# Designing a minibinder for a toxin-activating lysine-acyltransferase

Target, toxin-activating lysine-acyltransferase from Rhodobacterales: MTSSDTPSQAQNPRFRAIRYATPEAALAQSVMLTLKAPAFANLRFGHWARILVGQVNRGQYLILLENDRPVGFGGWFLARERDAEAWLTEDRDIPVAPPEEADCAIVNAFLAPSREATQALRDAMLAEGRPYGTIYGKRVLADGRKRLVRLANSRRAR

Starting binder: MTKEEKLKFAQEALDKHDELSPEYMRKVVDTIAKDMPPEYKNLIEKIKKALDDDSPEAQEEANQLSAILQAIYYWNLLREDN

The two are predicted to dock like this:
């Protein structure tokens, strides 16, 4: 038997979703991850960089670690649902609402390198968003139109 | 520059990042450098050195590092106390 002499059940889980203590480090890491991600390759930097900056400033993001290495990033904003729908049709600035006014959360940055990483990041982000209402993602259709896509039902009764 | 002028500059630089010439990118970095704390000095010098190198690797490095610098600068402006 060539395994370790000590059980390793107490090791860190394969995936952890965290916020960094140092916001500047979170920005550097999230920018680097998104610059290398295929899903962001054709997006304008100014658009998604301002999204990342806003998410870090509000603390509404998670960096996904796999075996203690940063591999993914997810970010959201809180909104009133009516304003989120208008934002998609009118190409406005992101309609951030404070937690006490929000009735939904919108995931608007998501990258993960595998199906397993995707599930871990999704679960962590849904847990963050559930207290505020329905959790949406944004989908861009083949013709360029945008829609909100429900990712999880709300826990608004809380 | 006033804080409002700095914010406008930072937003415009971010919006134009994909279209920046090396000359414009150097101007953006020079402007940011005047207003950044000393711990960013090494990052700024690395960007400037990469901008002077015409290899594809150096051009990509300059693009990546300036993106990080611009994002940090913008974030600092949003949270700065006046």
């Amino acid at each position: 038997m060539t395994s370790s002499d000590t059980p390793s059940q107490a090791q860190n889980p394969r995936f952890r979703a965290i916020r960094y203590a140092t916001p500047e480090a979170a920005l550097a890491q999230s920018v680097m991850l998104t610059l290398k991600a295929p899903a962001f390759a054709n997006l304008r930097f100014g658009h998604w960089a301002r999204i990342l900056v806003g998410q870090v400033n509000r603390g509404q993001y998670l960096i996904l670690l796999e075996n203690d290495r940063p591999v993914g990033f997810g970010g959201w904003f809180l909104a009133r649902e009516r304003d989120a729908e208008a934002w998609l049709t009118e190409d406005r600035d992101i309609p951030v609402a404070p937690p006490e006014e929000a009735d939904c959360a919108i995931v608007n940055a998501f990258l993960a390198p595998s199906r397993e990483a995707t599930q871990a990041l999704r679960d962590a982000m849904l847990a963050e968003g559930r207290p505020y209402g329905t959790i949406y993602g944004k989908r861009v259709l083949a013709d360029g139109r945008k829609r909100l896509v429900r990712l999880a039902n709300s826990r608004r009764a809380r | 520059m006033t804080k409002e002028e700095k914010l406008k500059f930072a937003q415009e630089a971010l919006d134009k990042h994909d279209e920046l010439s090396p000359e414009y990118m150097r101007k953006v970095v020079d402007t940011i450098a005047k207003d950044m704390p000393p711990e960013y000095k090494n990052l700024i010098e690395k960007i400037k050195k990469a901008l002077d190198d015409d290899s594809p690797e150096a051009q990509e490095e300059a693009n990546q590092l300036s993106a990080i610098l611009q994002a940090i600068y913008y974030w600092n402006l949003l949270r700065e106390d006046n």

All structures and binding effects here come from computation, not measurement.

## Step 1: p.Tyr74Gln

Binder Tyr74, in helix 4, rests against target Arg50 and Val53. Is glutamine here predicted to disrupt association?

Result: Yes, severely. No reliable binding arrangement emerges, perhaps because glutamine lacks the ring's broad surface. The starting design remains the current lead.

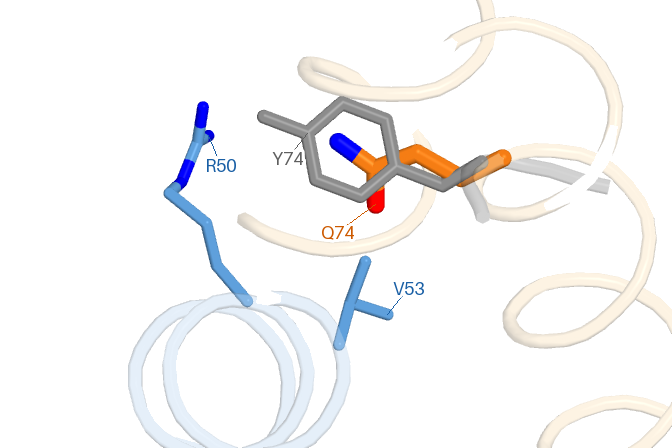
p.Tyr74Gln beside target Arg50 and Val53, with the old side chain gray, the new one orange and target residues blue. In every panel, a dashed line is a polar contact in that particular model; only those that persist from model to model count as bonds in the text.

## Step 2: p.Ile68Val

Binder Ile68, in helix 4, meets target Ala28, Val31 and Met32. Is the interaction likely to be reinforced by valine?

Result: Yes, likely reinforced, and this becomes the current lead. Valine keeps the same partners, while binder Ala71 gains contact with target Leu27 and binder Asp18 stops nestling against target Phe45. The smaller side chain may let the helix settle more snugly.

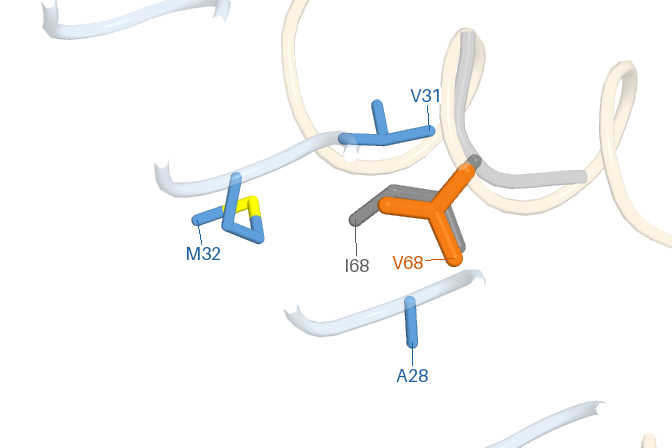
p.Ile68Val with target Ala28, Val31 and Met32.

## Step 3: p.Asp18Met

Binder Asp18, in a loop, hydrogen-bonds to the backbone of target Phe45. Does predicted binding get worse or better with methionine?

Result: Worse, most likely, so the swap is dropped. Methionine only grazes target Leu35, and binder Ile72 replaces Ala71 against target Leu27. The lost hydrogen bond probably explains the decline.

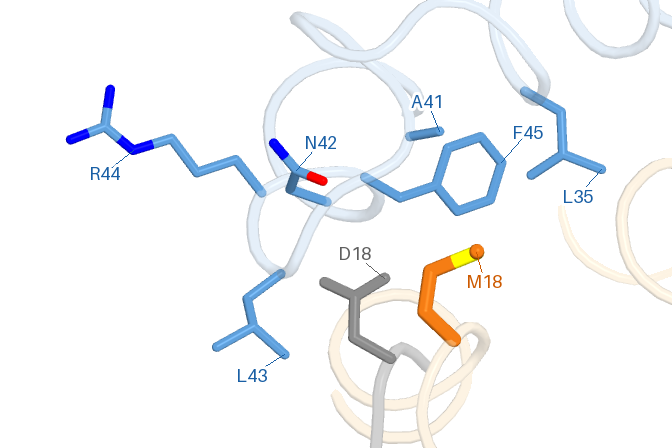
p.Asp18Met with target Leu35, Arg44 and Phe45.

## Step 4: p.Gln64Trp

Binder Gln64, in helix 4, lies against target Met32 and Leu35. Is tryptophan expected to disrupt association?

Result: Yes, badly, and the current lead stands. The binder finds no dependable placement, suggesting that the ring is too bulky despite its nonpolar neighbors.

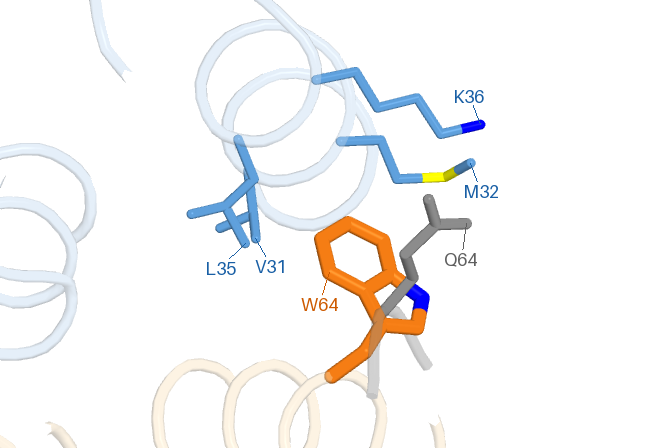
p.Gln64Trp with target Met32 and Leu35.

## Step 5: p.Asp15Glu

Binder Asp15, in helix 1, makes a backbone hydrogen bond with target Arg44 and a salt bridge with Arg50. Is glutamate likely to reinforce the interaction?

Result: No, it is likely left about as is, and Asp15 stays. Glutamate only brushes target Arg44, Gly46 and Arg50. Retaining the negative charge may compensate for the looser contacts.

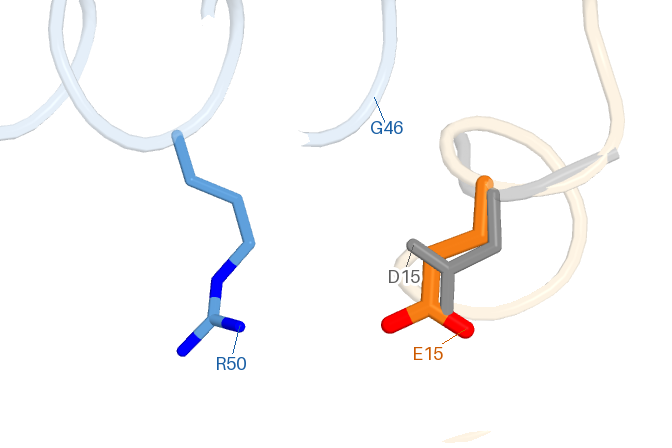
p.Asp15Glu with target Gly46 and Arg50.

## Step 6: p.Ala71Phe

Binder Ala71, in helix 4, touches target Leu27. Is phenylalanine expected to make binding worse or better?

Result: Much worse, most likely, so alanine is retained. No credible complex is modelled, plausibly because a ring cannot fit where the helix runs close to the target.

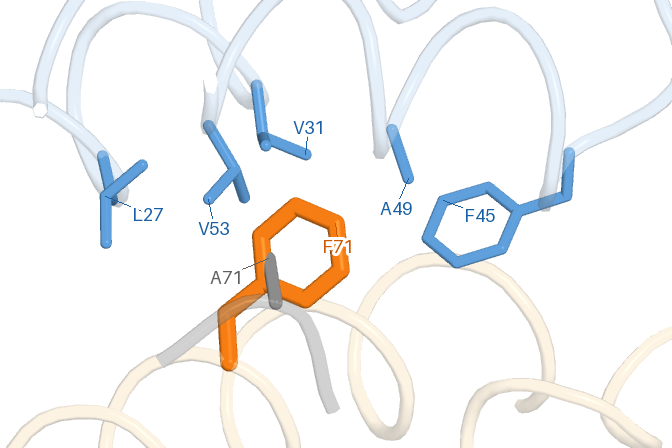
p.Ala71Phe with target Leu27, Val31, Phe45, Ala49 and Val53.

## Step 7: p.Leu14Met

Binder Leu14, in helix 1, leans on target Phe45 and forms a backbone-to-backbone hydrogen bond with Gly46. Does methionine disrupt the modelled association?

Result: No, predicted association is greatly promoted, making this the current lead. The contacts are unchanged and do not explain the gain, though a flexible, unbranched chain may fit Phe45 better.

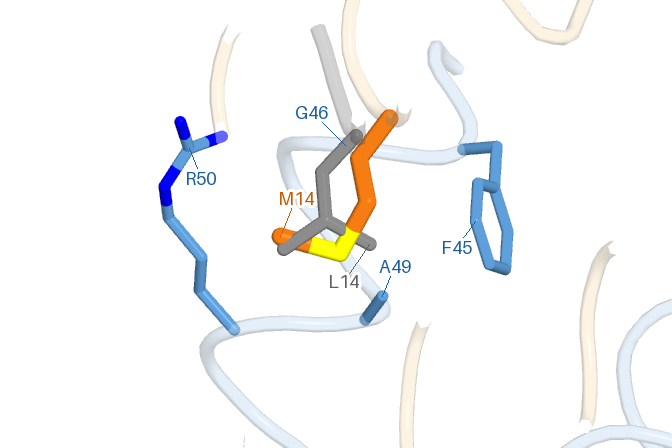
p.Leu14Met with target Phe45 and Gly46.

## Step 8: p.Met14Ile

Binder Met14 now holds those same contacts with target Phe45 and Gly46. Is the interaction likely to be reinforced by isoleucine?

Result: No, likely undermined by a wide margin, so Met14 stays. Isoleucine touches both residues but loses the backbone hydrogen bond. Branching close to the backbone, absent in leucine and methionine, may obstruct that bond.

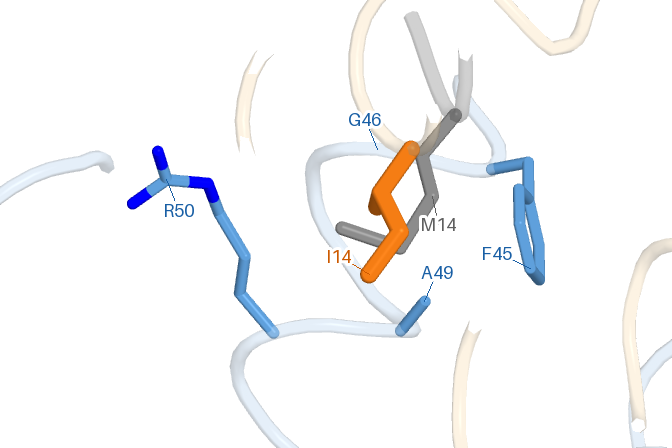
p.Met14Ile with target Phe45 and Gly46.

## Step 9: p.Tyr40Phe

Binder Tyr40, in helix 3, just skims target Glu24. Does predicted binding get worse or better with phenylalanine?

Result: Most likely neither, and the swap is not kept. Phe40 and binder Ile72 settle against Glu24, Ile72 replaces Ala71 against target Leu27, and binder Trp75 gains a hydrogen bond to target Asn57. The tyrosine hydroxyl seems dispensable.

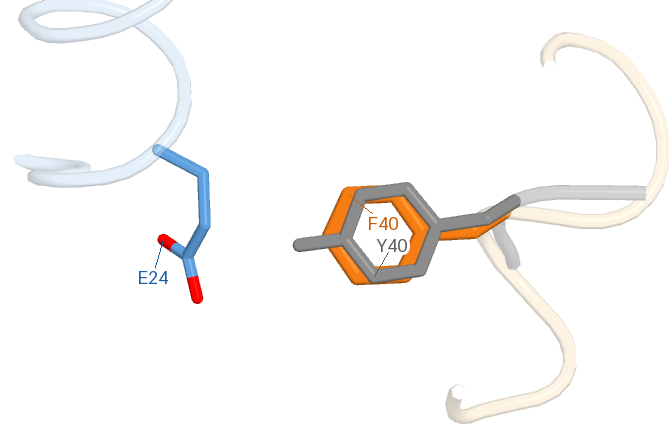
p.Tyr40Phe with target Glu24.

## Step 10: p.Tyr74Leu

Binder Tyr74 still spans target Arg50 and Val53. Is leucine predicted to disrupt association?

Result: Yes, association is disrupted, and tyrosine stays. Leucine keeps Val53 but loses Arg50, although binder Met14 picks up target Ala49. Together with the glutamine result, this suggests that the ring is valuable for covering both partners.

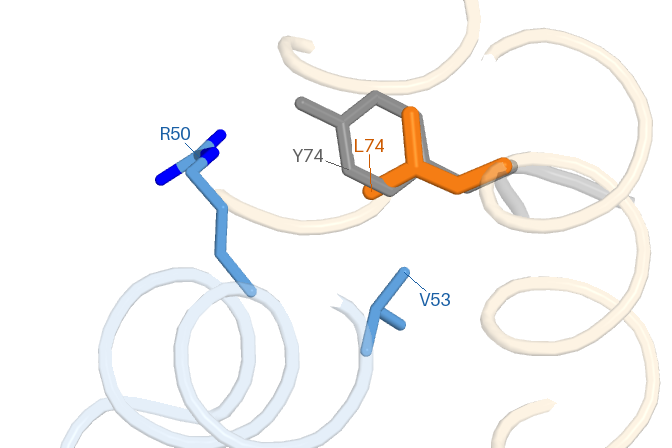
p.Tyr74Leu with target Arg50 and Val53.

## Step 11: p.Asp18Met

With Met14 present, binder Asp18 touches target Arg44 as well as bonding to the Phe45 backbone. Is methionine likely to reinforce the interaction in this setting?

Result: No, likely undermined, leaving the current lead in place. Met18 makes no lasting target contact, and binder Gln11 loses its contact with target Arg50. Again, the missing polar anchor is the probable cause.

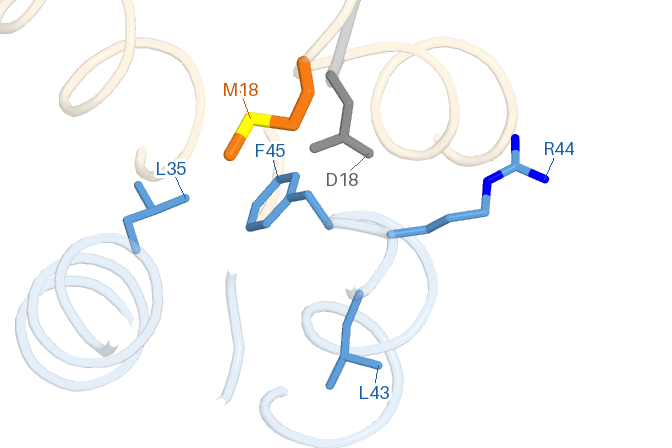
p.Asp18Met with target Arg44 and Phe45.

## Step 12: p.Gln64Trp

Binder Gln64 adjoins target Met32 and Leu35 in the Met14 design too. Is tryptophan expected to make binding worse or better here?

Result: Far worse, most likely, so glutamine remains. Tryptophan reaches Met32 but gives up Leu35, consistent with a rigid ring fitting this site poorly.

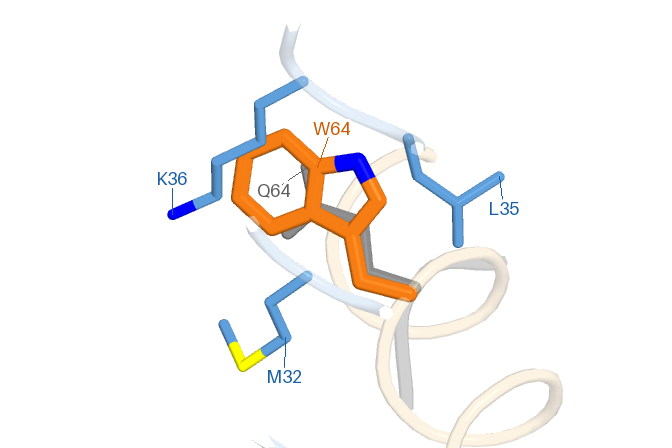
p.Gln64Trp with target Met32, Leu35 and Lys36.

## Step 13: p.Asp18Ile

Binder Asp18 engages target Arg44 and the Phe45 backbone. Does isoleucine disrupt the modelled association?

Result: Yes, predicted association suffers heavily, and the swap is discarded. Isoleucine makes only glancing contact with target Ala41, and binder Asp15 loses its backbone hydrogen bond to Arg44. Like methionine, it cannot replace aspartate's polar grip, and its branching may also distort the loop.

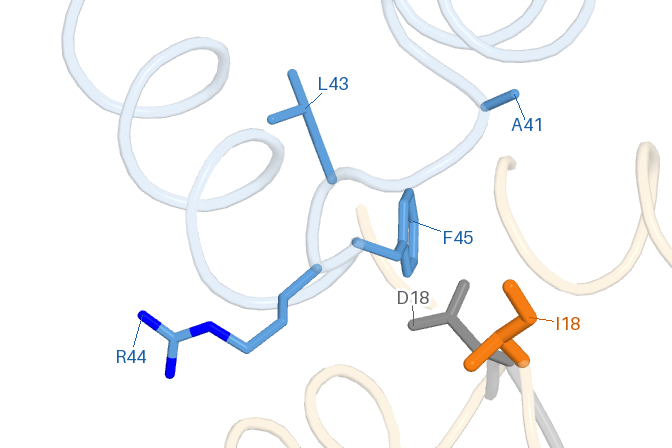
p.Asp18Ile with target Ala41, Arg44 and Phe45.

## Step 14: p.Trp75Arg

Binder Trp75, in helix 4, covers target Pro23, Glu24, Leu27, Val53 and Asn57. Is the interaction likely to be reinforced by arginine?

Result: Yes, likely reinforced, and this becomes the current lead. Arginine still lies against Pro23, Leu27, Val53 and Asn57, and adds a salt bridge with Glu24 and a hydrogen bond to Asn57. Its long stem and charged tip appear to suit this partly nonpolar, partly polar patch.

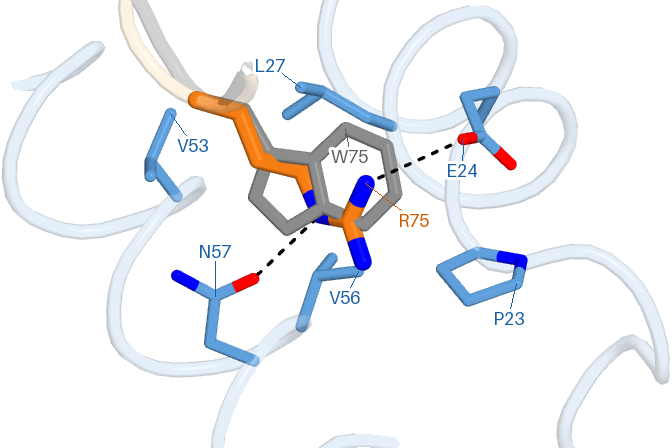
p.Trp75Arg with target Pro23, Glu24, Leu27, Val53 and Asn57.

## Step 15: p.Ile72Leu

Binder Ile72, in helix 4, lightly touches target Glu24 and Leu27. Does predicted binding get worse or better with leucine?

Result: Most likely neither, so Ile72 stays. Leucine sits more firmly against both, suggesting that extra contact here adds little.

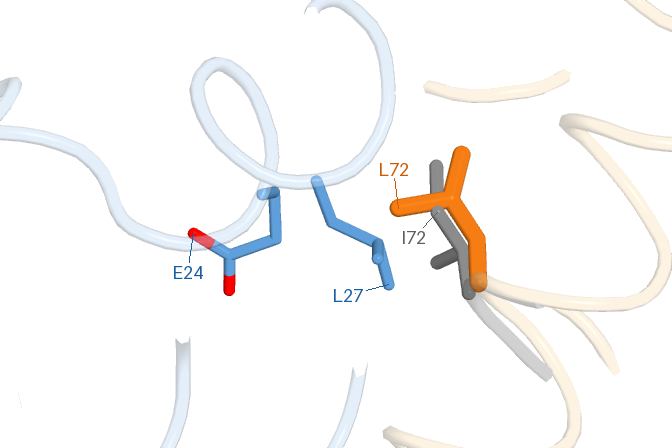
p.Ile72Leu with target Glu24 and Leu27.

## Step 16: p.His17Thr

Binder His17, in helix 1, rests on target Phe45. Is threonine expected to disrupt association?

Result: Yes, association is disrupted, and histidine is kept. Threonine still touches Phe45, so the contacts leave the loss unexplained, but a flat ring may complement phenylalanine better.

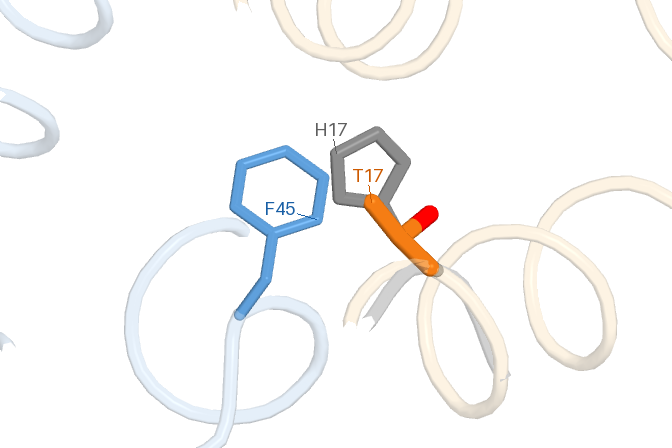
p.His17Thr with target Phe45.

## The final design: p.Leu14Met/Ile68Val/Trp75Arg

The best design overall is predicted to bind far better than the start, with a confidently modelled interface.

Final binder: MTKEEKLKFAQEAMDKHDELSPEYMRKVVDTIAKDMPPEYKNLIEKIKKALDDDSPEAQEEANQLSAVLQAIYYRNLLREDN

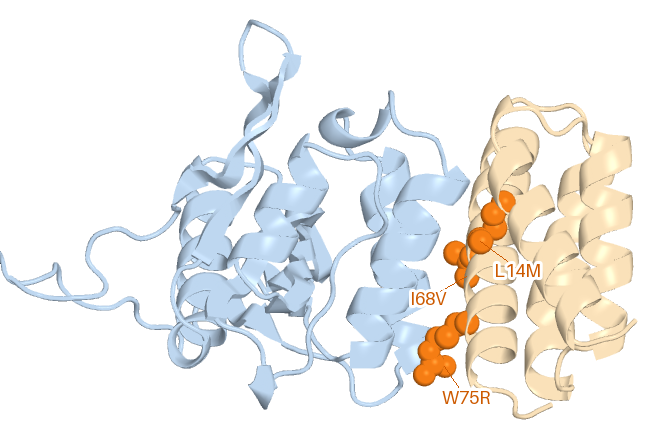
The final complex, with the target pale blue, the binder pale orange and side chains that differ from the start as orange spheres.

## What this target wants from a binder

The predictions favor a binder that surrounds target Phe45 using helix 1, the following loop and Ala67 of helix 4. They prefer methionine at binder position 14, with its backbone bond to target Gly46 intact, histidine at 17, and aspartate at 18 to bond with the Phe45 backbone. Binder Asp15 and Glu19 form salt bridges with target Arg50 and Arg44, respectively, though glutamate serves about equally well at 15.

Along binder helix 4, they favor glutamine at 64, small nonpolar residues at 68 and 71, tyrosine at 74 across target Arg50 and Val53, and arginine at 75 to engage target Glu24 and Asn57. Binder positions 40 and 72 tolerate the conservative swaps tried.

The predictions argue against large rings at 64 or 71, isoleucine at 14, nonpolar residues at 18, and giving up the rings at 17 or 74.